# Nanobody variants against a bacterial amino acid-binding protein

Target, a bacterial amino acid-binding protein: MYDIHVMLPDNPGSLGQFGLLMGRAGVSLEGGGMFTAGGAGHAHFLVENGARAAQAAEQAGLTVVAVREVLVRRLKQEVPGQLGAICSALGDASVNIIILYSDHANQLILVTDDIDKASTVTAEWQ

Starting nanobody, numbered sequentially along its chain: EVQLVESGGGLVQAGGSLRLSCVASGITLRDSLMAWYRQPPGNERDWVATIWGDMTRPADSVKGRFTVSRDNAKNTLYLQMNSLEPEDTATYYCWDFLNDIWGQGTLVTVSS

Co-folded model of the target and the binder:
Amino acid sequence: MYDIHVMLPDNPGSLGQFGLLMGRAGVSLEGGGMFTAGGAGHAHFLVENGARAAQAAEQAGLTVVAVREVLVRRLKQEVPGQLGAICSALGDASVNIIILYSDHANQLILVTDDIDKASTVTAEWQ
Amino acid sequence: EVQLVESGGGLVQAGGSLRLSCVASGITLRDSLMAWYRQPPGNERDWVATIWGDMTRPADSVKGRFTVSRDNAKNTLYLQMNSLEPEDTATYYCWDFLNDIWGQGTLVTVSS
């Protein structure tokens, strides 16, 4: 599973057109979102085939910032502070979180600067 | 019915400039994902530049020389081509992503 980071215009219909672009390429968006910063949309989406997603976006002339492997974890539902606990464990190990979101199956999706260390540090949330 | 009509092609000497136009009818271009492509003689279509809302991106081969823009009041897409080279000789097409519609093309010939 991969995160694709794409730049979208901050305009009506942009995310819809991106979703159609991915759909025409046979790429399912399994989670993520978009955040506006600096007058642009930073879109992060979970995909099975990061290379296919990037190829489709680039063929239409979109800016693909990165494609990154994700770490998948599960938080204990209905236990407050679980997100704080896992993120604090990563911080204590000097692992930086680049992006974080949930997938369609309520799994925690993490992109970090050190996936191997992140995997070891967060093993209790598997 | 959606139509795209390119114009502004012609013969130009190397180092010269040319502006292509793509007039759209049946769609509003303001927020549309649109692009310019070109087909050199005997070759496949190549991506030239994309405009989407306020975002633009030229292909590496034309970066710094070509600029894509849009006039929303005229519903027209433009390609400003500067510092033209013989390798820029092609038929230039505009493309609308949503409807997957191409114009008829306009021929640009760059002589040395």
């Amino acid at each position: 599973m991969y995160d694709i980071h794409v730049m979208l215009p901050d305009n009506p219909g942009s995310l819809g057109q991106f979703g159609l672009l991915m759909g025409r390429a046979g790429v399912s968006l399994e989670g993520g979102g978009m955040f506006t910063a600096g007058g642009a949309g930073h879109a992060h989406f979970l995909v099975e085939n990061g290379a296919r997603a990037a190829q489709a976006a680039e063929q239409a002339g979109l800016t693909v910032v990165a494609v990154r492997e994700v770490l998948v974890r599960r938080l204990k539902q209905e236990v407050p502070g679980q997100l704080g606990a896992i993120c604090s464990a990563l911080g204590d190990a000097s692992v930086n979180i680049i992006i974080l979101y949930s997938d369609h199956a309520n799994q925690l999706i993490l992109v970090t600067d050190d996936i191997d260390k992140a995997s070891t540090v967060t093993a209790e949330w598997q | 019915e959606v139509q795209l009509v390119e114009s502004g092609g012609g013969l130009v000497q190397a180092g010269g400039s040319l502006r292509l136009s793509c007039v759209a009818s049946g769609i509003t271009l303001r927020d549309s994902l649109m692009a310019w492509y070109r087909q050199p003689p005997g070759n496949e279509r190549d991506w030239v530049a994309t405009i989407w809302g306020d975002m633009t991106r030229p292909a590496d081969s034309v970066k710094g020389r070509f600029t894509v823009s849009r006039d929303n009041a005229k519903n027209t897409l433009y390609l400003q081509m500067n510092s033209l080279e013989p390798e820029d000789t092609a038929t230039y097409y505009c493309w609308d992503f949503l409807n997957d519609i191409w114009g008829q093309g306009t021929l640009v010939t760059v002589s040395s």

Every structure and outcome here came from computation, with no experimental measurement behind it.

## 1. S32D and G53A

With S32D in CDR1 and G53A in CDR2, the modelled interaction got stronger. Asp32, like the serine before it, only grazed the target's Gln17. Ala53 settled against the target's Pro9 and Asn11, which glycine had hardly reached. The added methyl group may have helped, but neither mutation was tested alone. This variant became the template.

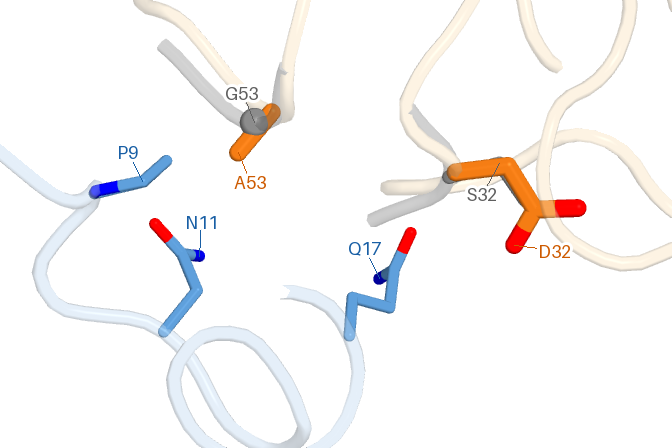
G53A and S32D near Pro9, Asn11 and Gln17, with old side chains gray, new ones orange and target residues blue. In every panel, a dashed line is a polar contact in that particular model; the text counts only contacts that most of the models share.

## 2. A53S, R57L and D100N

The combination of A53S, R57L and D100N scored far below the template, and no reliable complex emerged. In CDR2, Arg57 had hydrogen-bonded to the backbone of the target's Gly61 and Leu62, something a leucine side chain cannot do. That was a plausible cause, although the other mutations may have contributed.

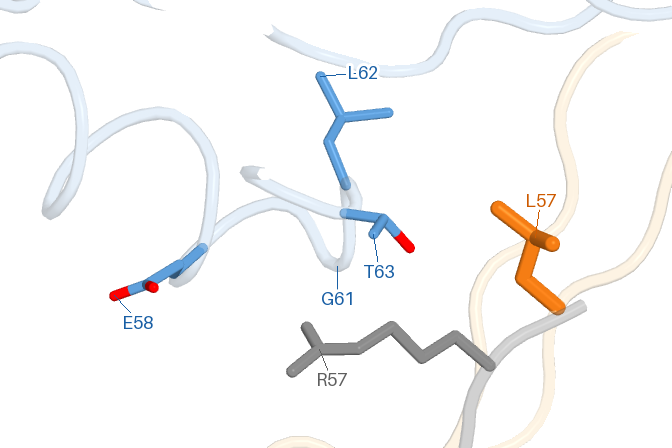
R57L beside the target's Glu58, Gly61, Leu62 and Thr63.

## 3. R57F and F97L

Pairing R57F with F97L was expected to reduce affinity sharply, and left the binding mode uncertain. In CDR3, Phe97 had rested against the target's Gln17, Leu20, Leu21 and Arg24. Leucine offered a smaller hydrophobic surface there, while phenylalanine at 57 had no side-chain hydrogen-bond donor. Either could have been responsible.

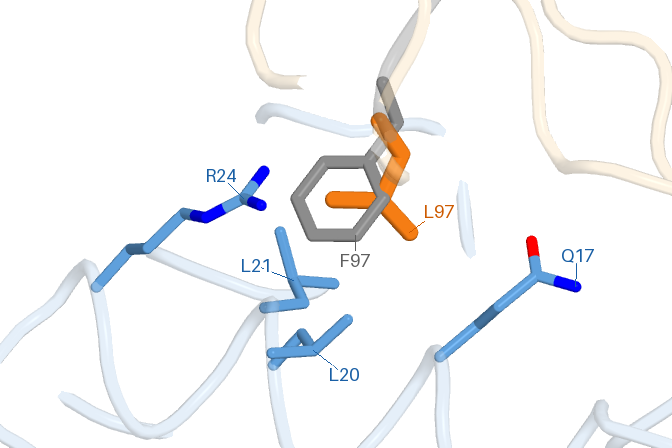
F97L with the target's Gln17, Leu20, Leu21 and Arg24.

## 4. L33I and A53F

L33I and A53F left predicted affinity about level, so the template stayed. Phe53 extended its contacts to the target's Ser14, and Ile33 kept the backbone hydrogen bond to Gln17 but lost Leu62. The binder's Trp52 gained a hydrogen bond to Gln17 and drew away from Phe18. Gains and losses may have cancelled.

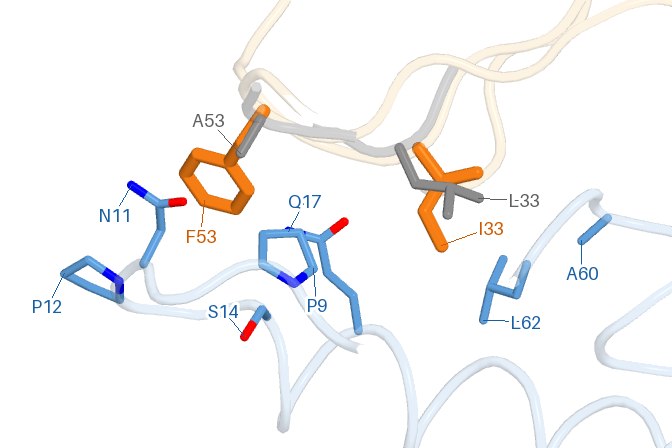
A53F and L33I among target residues including Pro9, Asn11, Ser14, Gln17 and Leu62.

## 5. L33P and F97Y

The variant carrying L33P and F97Y scored far below the template and could not be placed with confidence. Leu33 had made a backbone hydrogen bond to the target's Gln17, and proline, lacking an amide hydrogen, could have disrupted it. Tyrosine also added a hydroxyl to a ring that had faced the target's leucines.

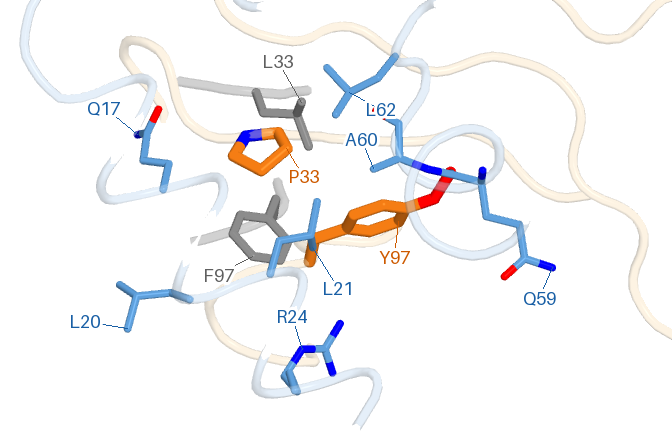
F97Y and L33P near the target's Gln17, Leu20, Leu21, Arg24 and Leu62.

## 6. D31S, W52L and R57Q

After D31S, W52L and R57Q, the modelled interaction was much weaker, with no dependable structure. Asp31 had been peripheral, but Trp52 had covered the target's Leu8, Pro9, Ser14, Gln17, Phe18 and Leu62. Leucine probably could not fill that space, and glutamine at 57 lacked arginine's reach and charge.

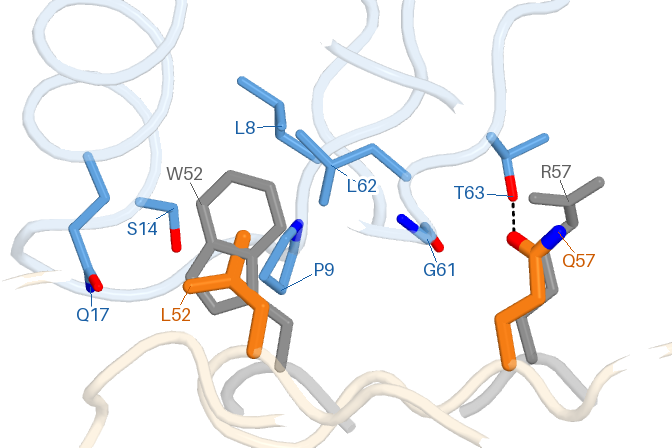
W52L and R57Q with the target's Leu8, Pro9, Ser14, Gln17 and Gly61 to Thr63.

## 7. W52N, R57Y and L98R

W52N, R57Y and L98R together brought a steep fall in predicted affinity, and the docking was unresolved. A small polar asparagine replaced the broad tryptophan ring, and the arginine that had bonded to the target's backbone was gone. Arg98 also introduced a positive charge near the target's Arg24. Their separate effects remained unknown.

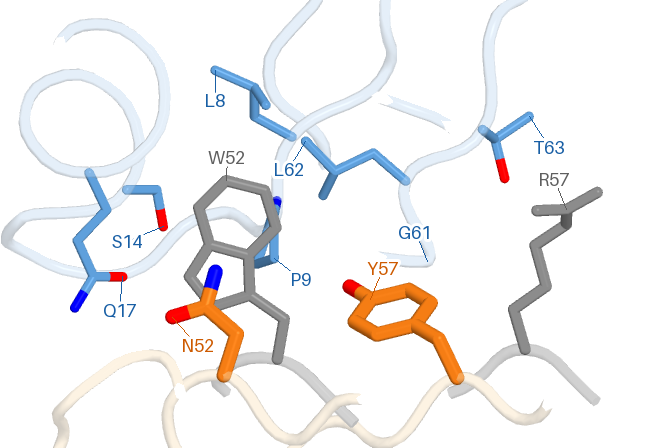
W52N and R57Y facing the target's Leu8, Pro9, Ser14, Gln17 and Gly61 to Thr63.

## 8. W52V and A53S

A variant with W52V and A53S scored far below the template and gave no trustworthy complex. This time Arg57 was intact, so the result pointed to the mutated pair. Losing tryptophan's broad contact seemed the likelier cause, though serine may also have suited the target's Pro9 less than alanine had.

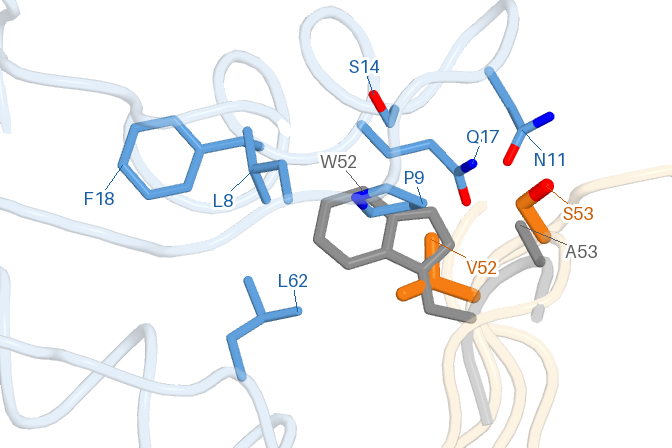
W52V and A53S near the target's Leu8, Pro9, Asn11, Ser14, Gln17, Phe18 and Leu62.

## 9. D31L, D32S and F97W

D31L, D32S and F97W made the modelled interaction much weaker. Leu31 gained contact with the target's Asn11 and Pro12, and Ser32 still only brushed Gln17. Trp97, however, lost both the Gln17 contact and the backbone hydrogen bond to the target's Arg24. The binder's Trp95 and Leu98 lost contacts too, suggesting that the larger ring had displaced CDR3.

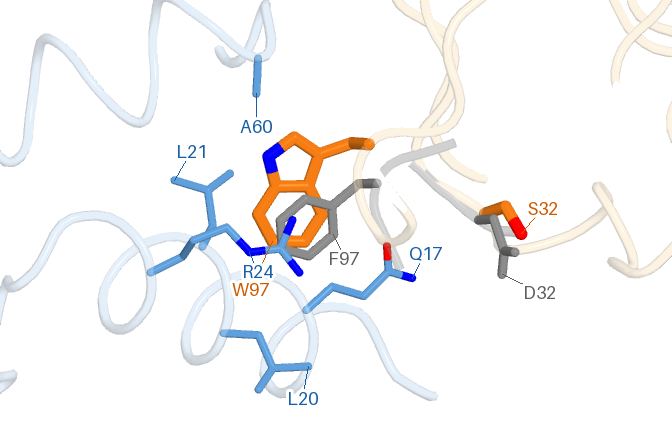
F97W and D32S with the target's Gln17, Leu20, Leu21, Arg24 and Ala60.

## 10. D31V, L33K and F97L

Combining D31V, L33K and F97L was predicted to reduce affinity greatly, and the nanobody found no convincing position. Leu33 had lain against the target's Leu62, so lysine may have brought a charge into hydrophobic surroundings. The other mutations could not be excluded as causes.

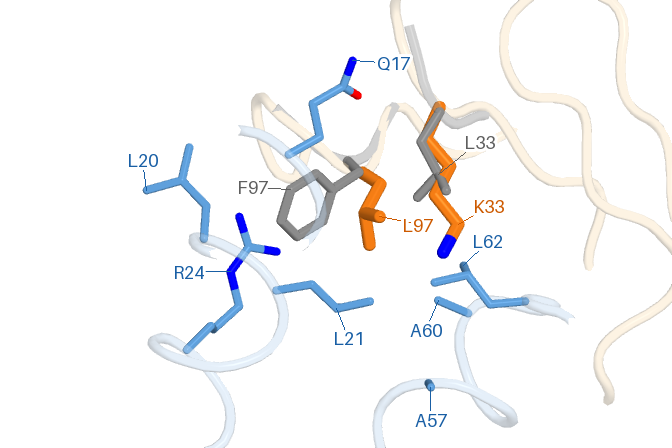
F97L and L33K laid onto the earlier design's pose, near the target's Gln17, Leu20, Leu21, Arg24 and Leu62.

## 11. W52L and F97E

With W52L and F97E, the variant scored far below the template. Leu52 held on to only the target's Pro9 and Gln17, and the binder's Met55 slipped off Met7 and Leu8. Glu97 formed a salt bridge with the target's Arg24 but gave up hydrophobic contact with Leu20 and Leu21. The new charge pair apparently could not repay the lost packing.

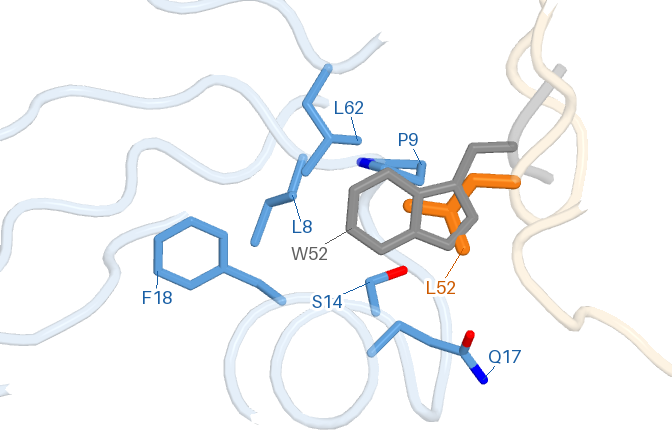
W52L against the target's Leu8, Pro9, Ser14, Gln17, Phe18 and Leu62.

## 12. L33E and R57T

The modelled interaction weakened drastically with L33E and R57T, and no arrangement was credible. Glutamate put a charge where leucine had met the target's Leu62. Threonine was probably too short to reach the target backbone as Arg57 had.

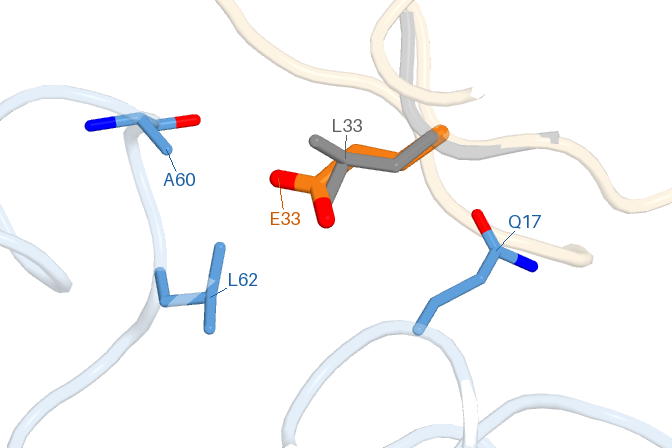
L33E laid onto the earlier design's pose, beside the target's Gln17, Ala60 and Leu62.

## 13. A53G, R57K and F97L

A53G, R57K and F97L were expected to enhance affinity, and this variant became the template. Lys57, long and positive like arginine, kept the hydrogen bond to the backbone of the target's Leu62. Leu97 retained Gln17, Leu21 and its backbone bond to Arg24, while Gly53 gave up the packing against Pro9 and Asn11.

Contacts were lost overall, so they did not explain the gain. The result did suggest that F97L's partner mutations had caused the drops in variants 3 and 10, and that Ala53 was dispensable.

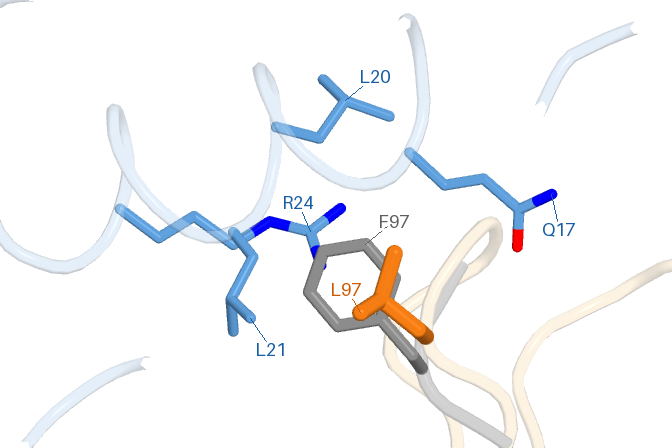
F97L alongside the target's Gln17, Leu20, Leu21 and Arg24.

## 14. L29I, P58S and L98P

The variant with L29I, P58S and L98P scored above the template and replaced it. Positions 29 and 58 made no consistent target contact before or after. Pro98 kept the backbone hydrogen bond to the target's Arg24 and added contact with Gln17, to which the binder's Asp31 and Trp52 also gained hydrogen bonds. Proline may have steadied CDR3, though indirect effects of the other mutations were possible.

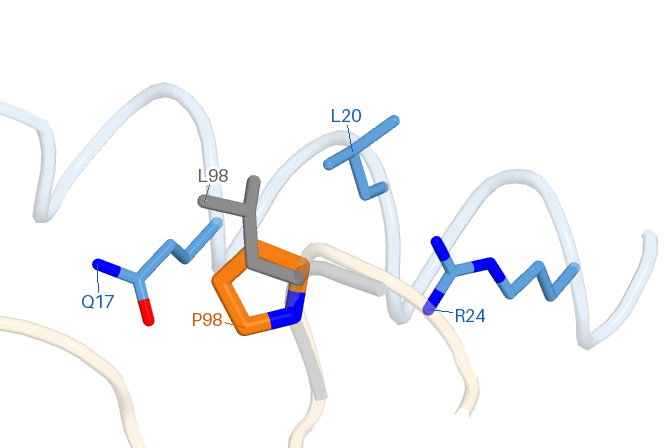
L98P near the target's Gln17, Leu20 and Arg24.

## 15. M55V, L97E and P98N

Predicted affinity dropped steeply with M55V, L97E and P98N, leaving the complex ill-defined. Met55 had stretched along the target's Met7, Leu8 and Pro9, a span valine was probably too short to cover. In CDR3, polar side chains replaced the nonpolar pair that had met Gln17 and Leu21.

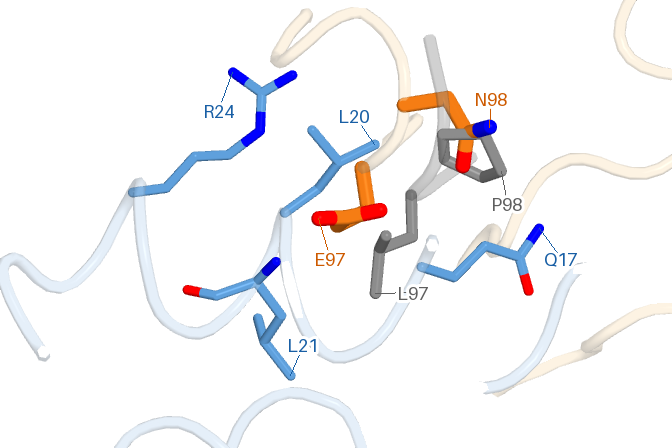
L97E and P98N with the target's Gln17, Leu20, Leu21 and Arg24.

## 16. D32N, L33I and D54G

D32N, L33I and D54G made the modelled interaction far weaker. Ile33 traded the target's Leu62 for Gln17, while the binder's Trp52 lost Gln17 and Met55 lost Leu8. Since L33I had been tolerated in variant 4, removing the aspartates may have mattered, although both had hardly contacted the target.

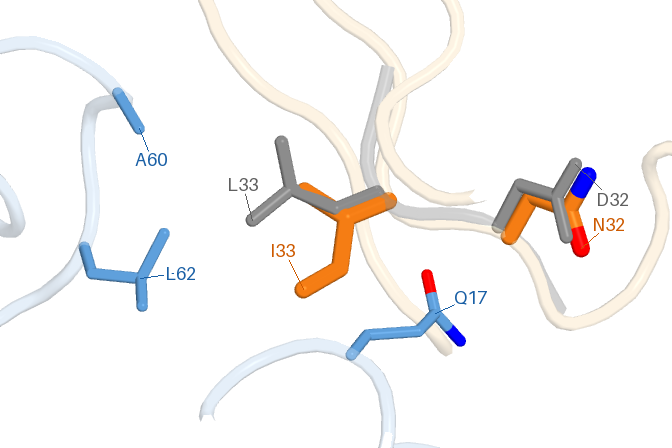
L33I and D32N beside the target's Gln17, Ala60 and Leu62.

## What the predictions favored

Variant 14 was the best overall and scored far above the start, with a confidently modelled interface. It carried L29I, S32D, R57K, P58S, F97L and L98P.

Final sequence: EVQLVESGGGLVQAGGSLRLSCVASGITIRDDLMAWYRQPPGNERDWVATIWGDMTKSADSVKGRFTVSRDNAKNTLYLQMNSLEPEDTATYYCWDLPNDIWGQGTLVTVSS

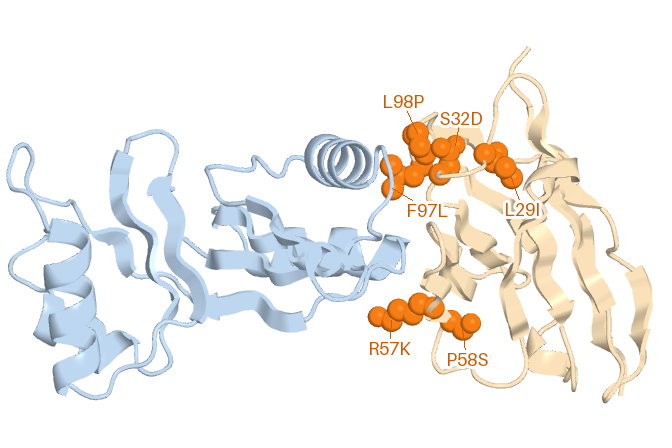
The final complex, with the target pale blue, the binder pale orange and side chains that differ from the start as orange spheres.

The predictions favored a broad aromatic Trp52 and a long hydrophobic Met55 over the target's surface around Leu8 and Pro9. Against its Gln59 to Leu62 stretch, they retained the binder's Tyr37, Trp47, Thr50 and Trp95, none of which was varied, and preferred a long, positive donor at 57. The target's Gln17 and Arg24 took backbone hydrogen bonds from both CDR1 and CDR3, respectively, with leucine at binder positions 33 and 97 and proline at 98 supplying nonpolar contact.

Because mutations always came in groups, each preference remained an inference. The predictions argued against shrinking Trp52, removing the charge at 57 and putting proline or a charge at 33. They also disfavored tyrosine, tryptophan or glutamate at 97 and, more tentatively, giving up Asp32.